Client: A phenylalanine in a target loop, right beside another, has binder side chains gathered all around it. The target is a bacterial ACT domain-containing protein, and the binder is a nanobody.

Target sequence: MLCYIDINRIGGFFMRVEQISVLLRNEPGVLSKILGTISNGDINILGLTINETAAFGELRLIVNDTQKTRELLEKIDISHNIVKVIVVKLPDRPGELLKIASLLSDYDINIDYIYTLSSGRKFAFVVIKSWDMPATQEILLEKEIEIVSIEEILSN

Starting nanobody: EVQLVESGGGLVRAGGSLRLSCAASLRISPDVYYGMGWFRQDPGKEREFVAAINEKGRILSYPDSVKGRFTISKDNARNAVYLQMNNLKPEDTAVYYCAVELAYRRSDEETRYWGQGTQVTVSS

Here is the predicted structure of the unmutated complex.
Amino acid sequence: MLCYIDINRIGGFFMRVEQISVLLRNEPGVLSKILGTISNGDINILGLTINETAAFGELRLIVNDTQKTRELLEKIDISHNIVKVIVVKLPDRPGELLKIASLLSDYDINIDYIYTLSSGRKFAFVVIKSWDMPATQEILLEKEIEIVSIEEILSN
Amino acid sequence: EVQLVESGGGLVRAGGSLRLSCAASLRISPDVYYGMGWFRQDPGKEREFVAAINEKGRILSYPDSVKGRFTISKDNARNAVYLQMNNLKPEDTAVYYCAVELAYRRSDEETRYWGQGTQVTVSS
């Protein structure tokens, strides 16, 4: 019996999810404006994180409608990029995130960031961005860690 | 930049077998990751994924509609992939397209290339 990874969907051979990345100036109200615009557009935020430095922040979003969100951000003149990330489905129990971090460290792969999306009762979706995404994907597949598509995230 | 040549399509009776092949003009280097595989398409519909295999020989997926009947394999020396299709059914009738998708270390750039397609027709 062949070992299958069930990615039964139309898409790429490299299993990526689109993340919207917004560079925030350190100004009052910019985040409120962005989140308000998204809310008014009837867009669900599946996950977000903010990475801040002294001069600026980076807002990272995964949403249920990437294209609509981009159009809304363009209308309010907010510059953004699409970043391709890997999302894994992990059991919702202690030590699972550590397993991912340790695994990539064992292969000398630097992790740019990790954050969680909304979780089900028995699992968590975890976003991974690293210095070598194709290698990260192969390592995860070799270790039989489930990589998920945006469609799989949305069906929960 | 990448050229794909498919062959092996044709007309076959239900229950029969066909073997599709696809050769790719790839430049292999340590910085390039790739997958090769097959999609199929009925007129007026979107392309449906059939099977894929990566440069290390890992089979990425078989959808339920073909699992157990179709097998993908590759020949590294020729940069070619093969789709063995057994126990063919009339619903397998479609144009079959070879595809290659490239990705690069430390880049978000991914590029997909398509072949011209080869017709598979399964008669009752």
């Amino acid at each position: 019996m062949l070992c299958y990874i069930d990615i039964n969907r139309i898409g790429g051979f490299f299993m990526r999810v689109e993340q919207i990345s917004v560079l925030l100036r350190n100004e009052p109200g910019v985040l409120s404006k962005i989140l308000g615009t998204i809310s008014n557009g009837d867009i669900n935020i599946l996950g977000l994180t903010i990475n801040e430095t002294a001069a600026f922040g980076e807002l990272r979003l995964i949403v249920n409608d990437t294209q609509k969100t981009r159009e809304l951000l363009e209308k309010i003149d907010i510059s953004h990029n699409i970043v391709k990330v890997i999302v894994v489905k992990l059991p919702d129990r202690p030590g699972e995130l550590l397993k991912i971090a340790s695994l990539l460290s064992d292969y000398d792969i630097n992790i740019d960031y990790i954050y969680t999306l909304s979780s089900g009762r028995k699992f968590a979706f975890v976003v991974i961005k690293s210095w070598d995404m194709p290698a990260t994907q192969e390592i995860l597949l070799e270790k039989e860690i489930e990589i998920v598509s945006i469609e799989e995230i949305l069906s929960n | 930049e990448v050229q794909l040549v498919e062959s092996g399509g044709g007309l076959v009776r239900a229950g029969g077998s066909l073997r599709l092949s696809c050769a790719a003009s790839l430049r292999i280097s340590p910085d390039v990751y790739y997958g090769m595989g097959w999609f199929r398409q009925d007129p007026g519909k979107e392309r449906e994924f059939v099977a894929a295999i990566n440069e290390k020989g890992r089979i990425l997926s078989y959808p339920d509609s073909v699992k157990g009947r179709f097998t993908i394999s590759k020949d590294n020396a020729r940069n070619a992939v093969y789709l063995q299709m057994n126990n063919l059914k009339p619903e397998d009738t479609a144009v079959y397209y070879c595809a290659v998708e490239l990705a690069y270390r430390r880049s978000d750039e991914e590029t997909r290339y398509w072949g011209q397609g080869t017709q598979v027709t399964v008669s009752s």

Consultant: That is the target's Phe13, next to Phe14. Numbering runs sequentially along each chain, without an antibody scheme. Every structure and effect on binding here comes from computation, not experiment. Each candidate is compared with the template, the best design so far.

Client: Glu110, in the binder's CDR3, lies against target Phe14 and forms a salt bridge with Arg16. How does binding shift, if at all, with glutamate 110 to leucine?

Consultant: Predicted binding shifts sharply upward, and this becomes the template. Leucine packs against both target residues, probably suiting the aromatic ring and arginine's hydrocarbon stem better than a charge does. Binder Ala103 also reaches target Pro134, while binder Asp108 trades target Lys129 for Lys84.

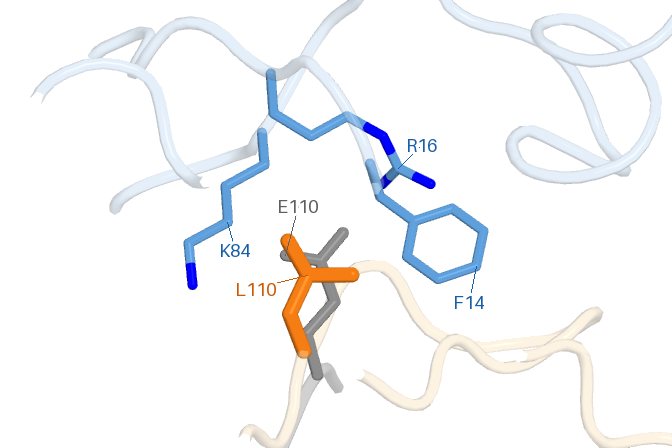
Glutamate 110 to leucine near target Phe14, Arg16 and Lys84, with the old side chain gray, the new one orange and target residues blue. Each close-up shows one of several predicted models, with close polar atoms joined by dashes; the discussion ignores those that don't recur across predictions.

Client: Binder Ala103, in CDR3, sits against target Phe14 and Pro134. Determine whether binding rises after alanine 103 to serine.

Consultant: No, it is predicted to fall steeply. Serine keeps Phe14 but loses Pro134. A hydroxyl is presumably unwelcome between these nonpolar rings.

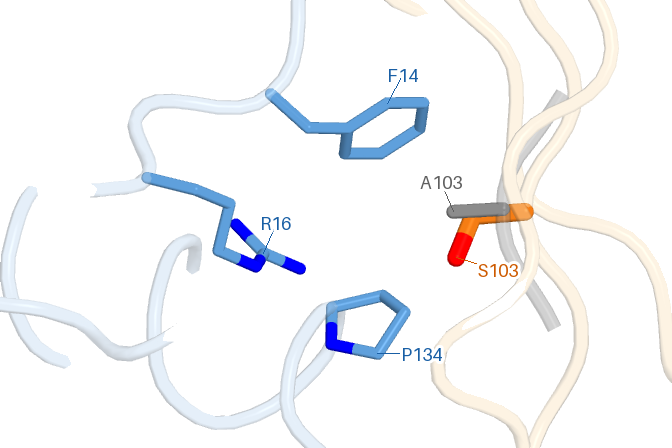
Alanine 103 to serine, with target Phe14, Arg16 and Pro134.

Client: The binder's CDR2 Asn54 hydrogen-bonds to target Glu138, and its CDR3 Asp108 touches target Lys84, bonding to the backbone. Is asparagine 54 to lysine, with aspartate 108 to glutamine, better, worse or the same?

Consultant: Much worse, by prediction. No reliable binding arrangement emerges, so there are no contacts to interpret, and neither replacement can be singled out.

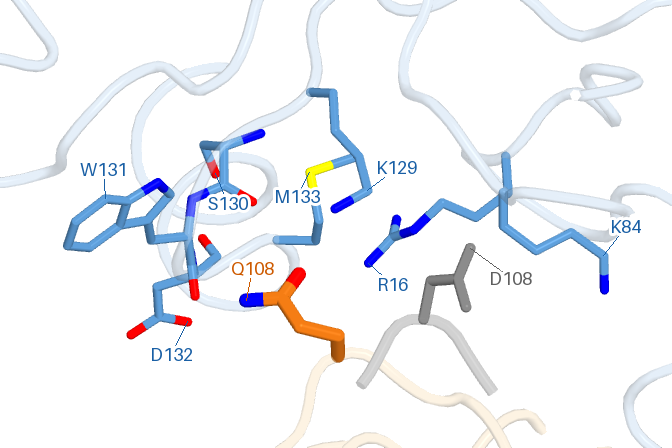
Aspartate 108 to glutamine, with nearby target residues including Arg16, Lys84 and Lys129.

Client: Binder Asp108 holds target Lys84, and binder Leu110 covers target Phe14 and Arg16. Say whether aspartate 108 to asparagine, with leucine 110 to tyrosine, raises binding.

Consultant: It doesn't; it lowers modelled binding. Asn108 bonds to the target backbone at Ile82 and Lys84 and touches Val83, while Tyr110 adds Lys84 to leucine's contacts. Losing a negative charge near target lysines may hurt, or tyrosine may be too bulky.

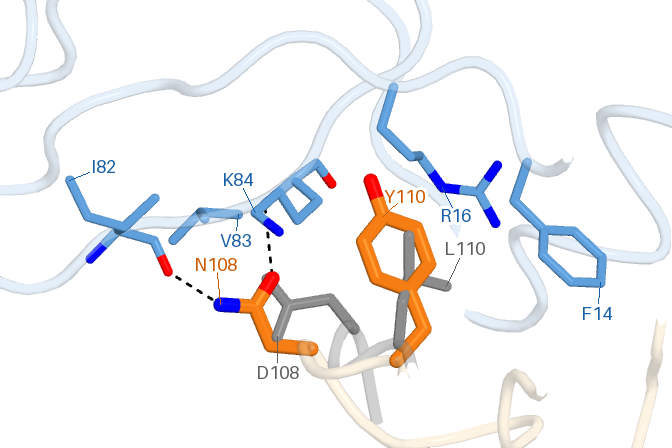
Aspartate 108 to asparagine and leucine 110 to tyrosine, with target Phe14, Arg16, Ile82, Val83 and Lys84.

Client: The binder's CDR1 Gly35 only grazes target Phe13 and Phe14, and its CDR2 Glu55 has no lasting contact. Is glycine 35 to alanine, with glutamate 55 to arginine, worse than the template?

Consultant: No, it's predicted to be better, and both carry forward. Ala35 packs against the phenylalanines, and Arg55 forms a salt bridge with target Glu138. Binder Asn54 and Arg58 release Glu138, with Arg58 turning to target Glu142 and Glu144. Filling a gap and complementing an acidic patch could both help, though this candidate cannot apportion the credit.

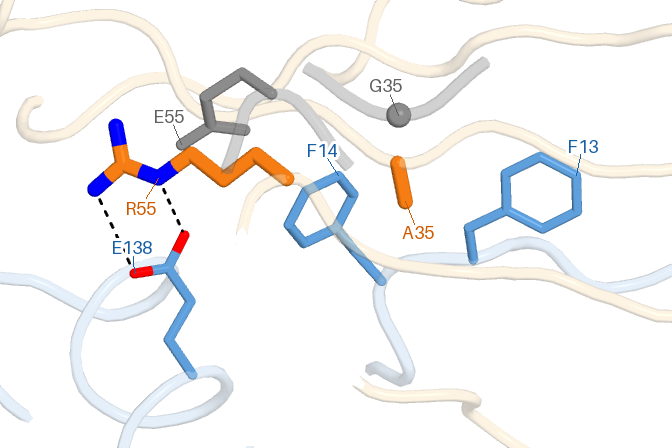
Glycine 35 to alanine and glutamate 55 to arginine, with target Phe13, Phe14 and Glu138.

Client: Binder Arg58, in CDR2, lies along target Leu141 and Glu142, bonds to the latter's backbone and pairs with Glu144. Binder Thr111, in CDR3, has no steady partner. How does binding shift with arginine 58 to tyrosine plus threonine 111 to phenylalanine?

Consultant: It hardly shifts in the prediction, so the template stays. Tyr58 keeps the packing without the polar links, and Phe111 meets target Tyr4. Other contacts slip, including binder Ala35 on target Phe14, so gains and losses may cancel.

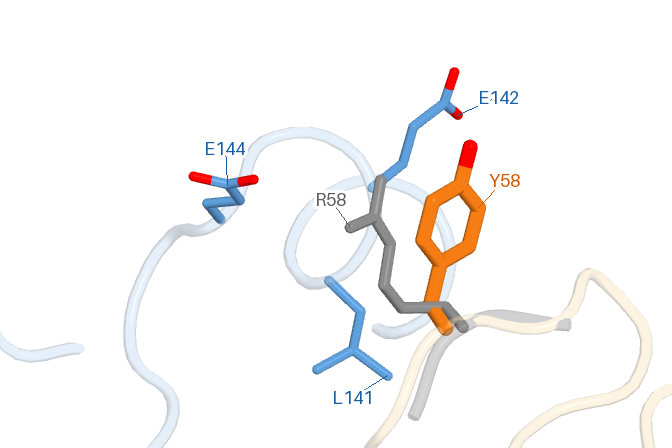
Arginine 58 to tyrosine, with target Leu141, Glu142 and Glu144.

Client: In this template, binder Asp108 holds target Lys84 and again pairs with Lys129. Determine whether binding rises after aspartate 108 to tryptophan.

Consultant: No, computed binding falls. Tryptophan spreads over target Arg16, Lys84, Val85, Ile86, Met133 and Pro134, and its backbone bonds to Arg16. But the salt bridge goes, and binder Tyr33 loses target Phe14 and Asp132. The broader packing apparently cannot repay those losses.

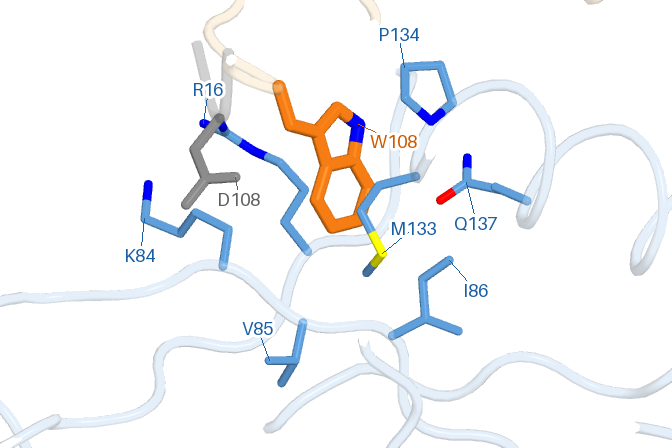
Aspartate 108 to tryptophan, with target residues including Arg16, Lys84, Ile86 and Pro134.

Client: Binder Ile59, in CDR2, makes no consistent target contact. Is isoleucine 59 to threonine better, worse or the same?

Consultant: About the same in the model, and it isn't kept. Threonine finds no partner either, which may explain the indifference, although binder Arg58 loses its bond to target Glu142 and binder Leu60 leaves target Leu141.

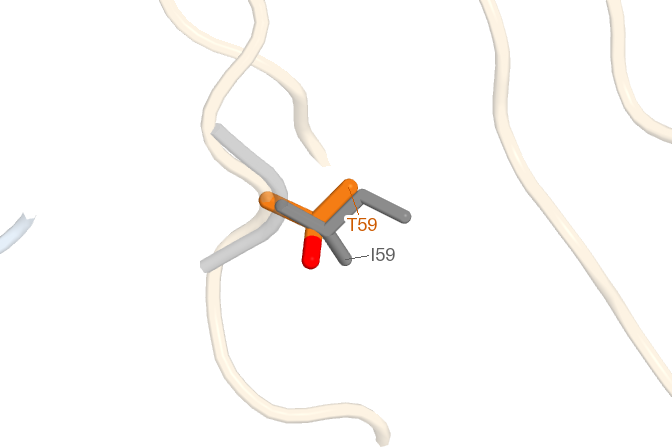
Isoleucine 59 to threonine, with no target residue close enough to be drawn.

Client: Binder Arg58 engages target Leu141, Glu142 and Glu144, and binder Asp108 engages target Lys84 and Lys129. Say whether arginine 58 to tyrosine, with aspartate 108 to tryptophan, raises binding.

Consultant: It doesn't; expected binding drops. Tyr58 touches only Glu142, and Trp108 spreads as before. Binder Lys56 gains a salt bridge with target Glu138. Tryptophan is the likelier culprit, since it also does worse alone.

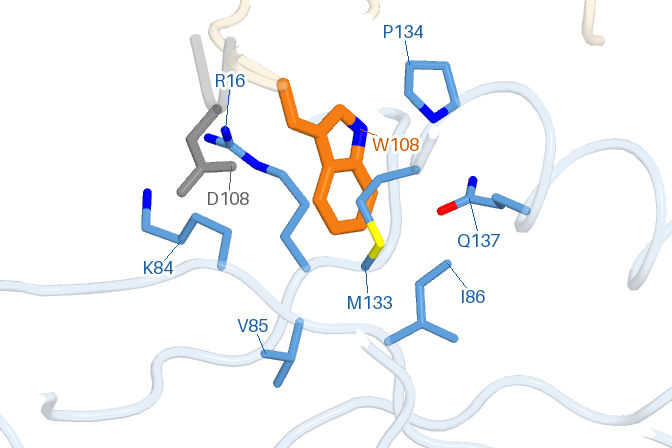
Aspartate 108 to tryptophan in the paired candidate, with target residues including Arg16, Lys84, Val85 and Met133.

Client: Binder Val100, in CDR3, just brushes target Phe13. Is valine 100 to glycine worse than the template?

Consultant: Yes, it's predicted to be worse. Glycine brushes Phe13 too, but binder Ala35 loses target Phe14 and binder Asp108 loses its bond to target Lys84. Valine may brace the loop, whereas glycine would loosen it.

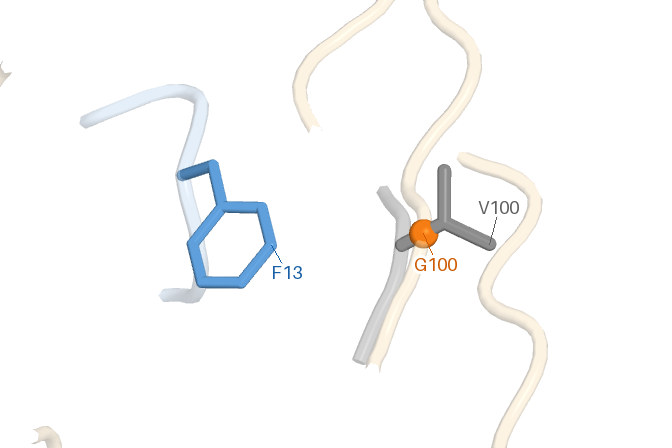
Valine 100 to glycine, with target Phe13.

Client: Binder Glu101, in CDR3, nestles against target Gly12, Phe13 and Phe14, hydrogen-bonding to the backbone of both phenylalanines. How does binding shift with glutamate 101 to valine?

Consultant: Modelled binding shifts downward. Valine touches target Ile10 and Phe14 but offers no side-chain hydrogen bonds. The binder repositions, and its framework Phe39 and Phe49 lose target Phe13. Glutamate probably holds that target loop in place.

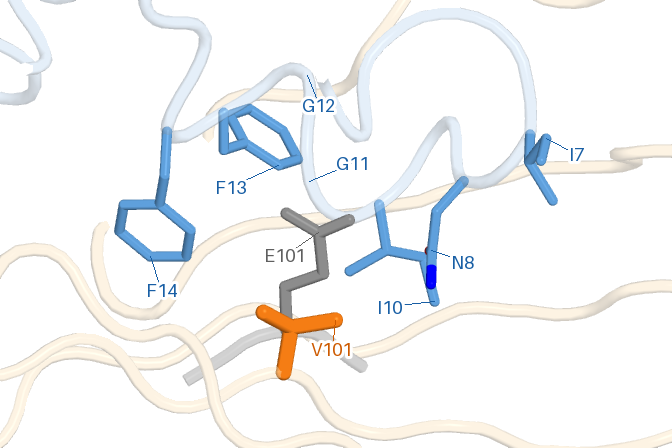
Glutamate 101 to valine, with target residues including Ile10, Gly12, Phe13 and Phe14.

Client: Binder Arg55 rests on target Glu138 and forms a salt bridge with it. Determine whether binding rises after arginine 55 to histidine.

Consultant: No, the prediction is that it falls. Histidine keeps no steady target contact, and binder Arg58 loses its polar links too. Shorter and mostly uncharged, histidine seems unable to stand in, which supports a real contribution from Arg55.

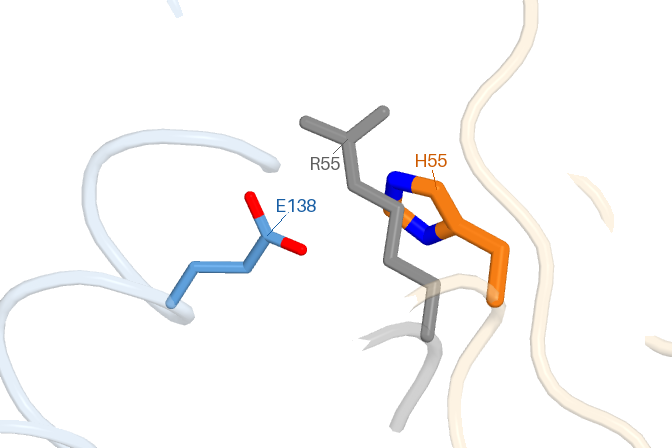
Arginine 55 to histidine, with target Glu138.

Client: Back to binder Ala103, against target Phe14 and Pro134. Is alanine 103 to proline better, worse or the same?

Consultant: Far worse in the calculation, with no trustworthy placement of the binder. Proline is nonpolar, but its ring may crowd the spot or distort CDR3. Together with serine, it suggests a need for something small and nonpolar that leaves the backbone undisturbed.

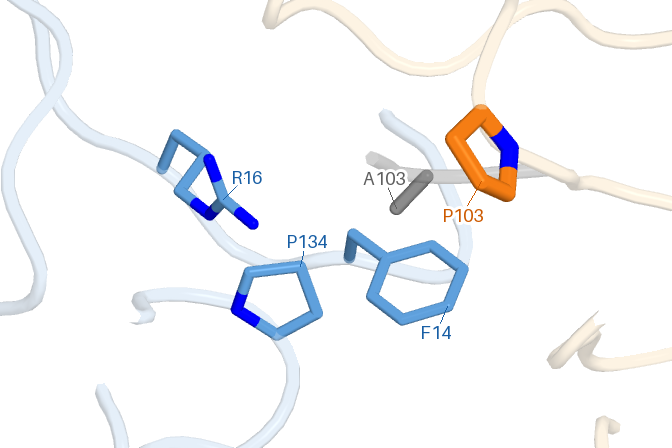
Alanine 103 to proline, laid onto the earlier design's pose, with target Phe14, Arg16 and Pro134.

Client: Binder Arg58 contacts target Leu141, Glu142 and Glu144, while binder Ile59 has no regular partner. Say whether arginine 58 to tyrosine, with isoleucine 59 to threonine, raises binding.

Consultant: It does, according to the prediction, and this becomes the template. Tyr58 lies on Leu141 and Glu142, Thr59 grazes Leu141, and binder Leu60 moves from Leu141 to target Met15. Neither replacement brought a gain in earlier candidates, so they may cooperate in settling CDR2. The contacts alone don't explain it.

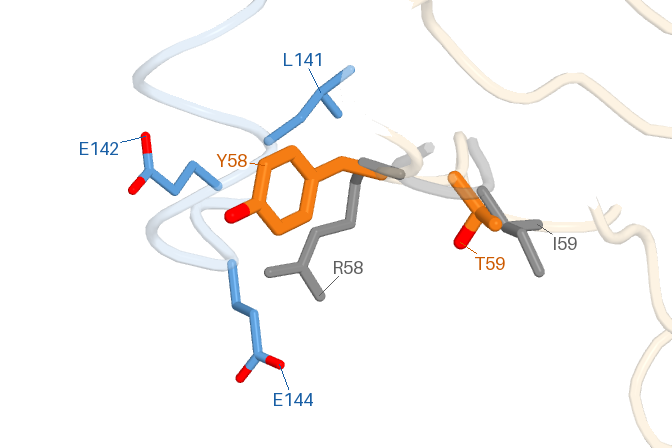
Arginine 58 to tyrosine and isoleucine 59 to threonine, with target Leu141, Glu142 and Glu144.

Client: The binder's CDR1 Tyr33 packs against target Phe14, Pro134, Ala135 and Glu138 and hydrogen-bonds to Asp132. Its CDR2 Lys56 touches target Glu138. Is tyrosine 33 to aspartate, with lysine 56 to tyrosine, worse than the template?

Consultant: Yes, predicted to be much worse, and no dependable complex appears. Swapping a well-packed ring for a negative charge near target acids looks costly, but losing the lysine could matter too.

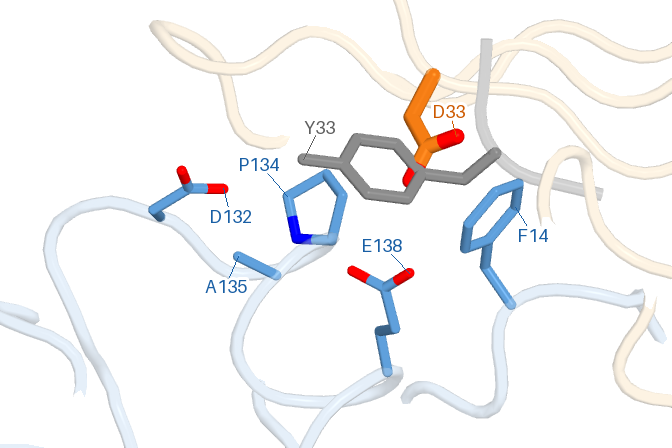
Tyrosine 33 to aspartate, with target Phe14, Asp132, Pro134, Ala135 and Glu138.

Client: Which design is best overall?

Consultant: The one carrying Ala35, Arg55, Tyr58, Thr59 and Leu110. It is predicted to bind far better than the start, with a confidently modelled interface.

Final nanobody: EVQLVESGGGLVRAGGSLRLSCAASLRISPDVYYAMGWFRQDPGKEREFVAAINRKGYTLSYPDSVKGRFTISKDNARNAVYLQMNNLKPEDTAVYYCAVELAYRRSDELTRYWGQGTQVTVSS

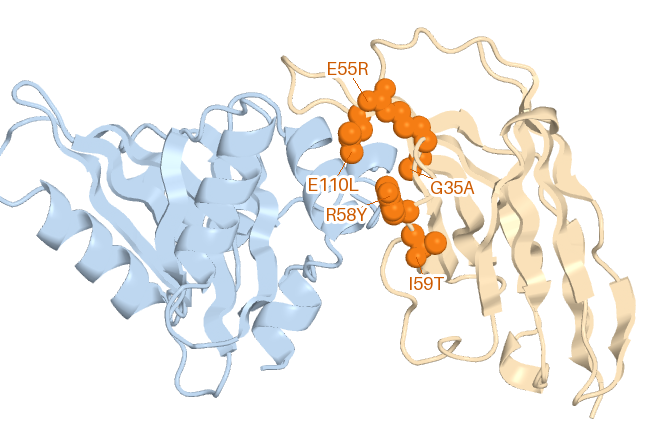
The whole final complex, with the target pale blue, the binder pale orange and side chains that differ from the start as orange spheres.

Client: What does this target want from a binder?

Consultant: The predictions favor a close, largely nonpolar fit around target Phe13 and Phe14. The binder supplies it with aromatic Tyr33, Phe39 and Phe49, small Ala35 and Ala103, and aliphatic Leu60 and Leu110. They also favor well-placed charges on the binder: Glu101 for that target loop's backbone, Asp108 for target Lys84 and Lys129, and Arg55 for target Glu138. Binder Tyr58, by target Leu141 and Glu142, is favored when paired with Thr59.

On the binder, they argue against serine or proline at 103, glycine at 100, valine at 101, histidine at 55, and giving up aspartate at 108, even for a side chain that touches more of the target.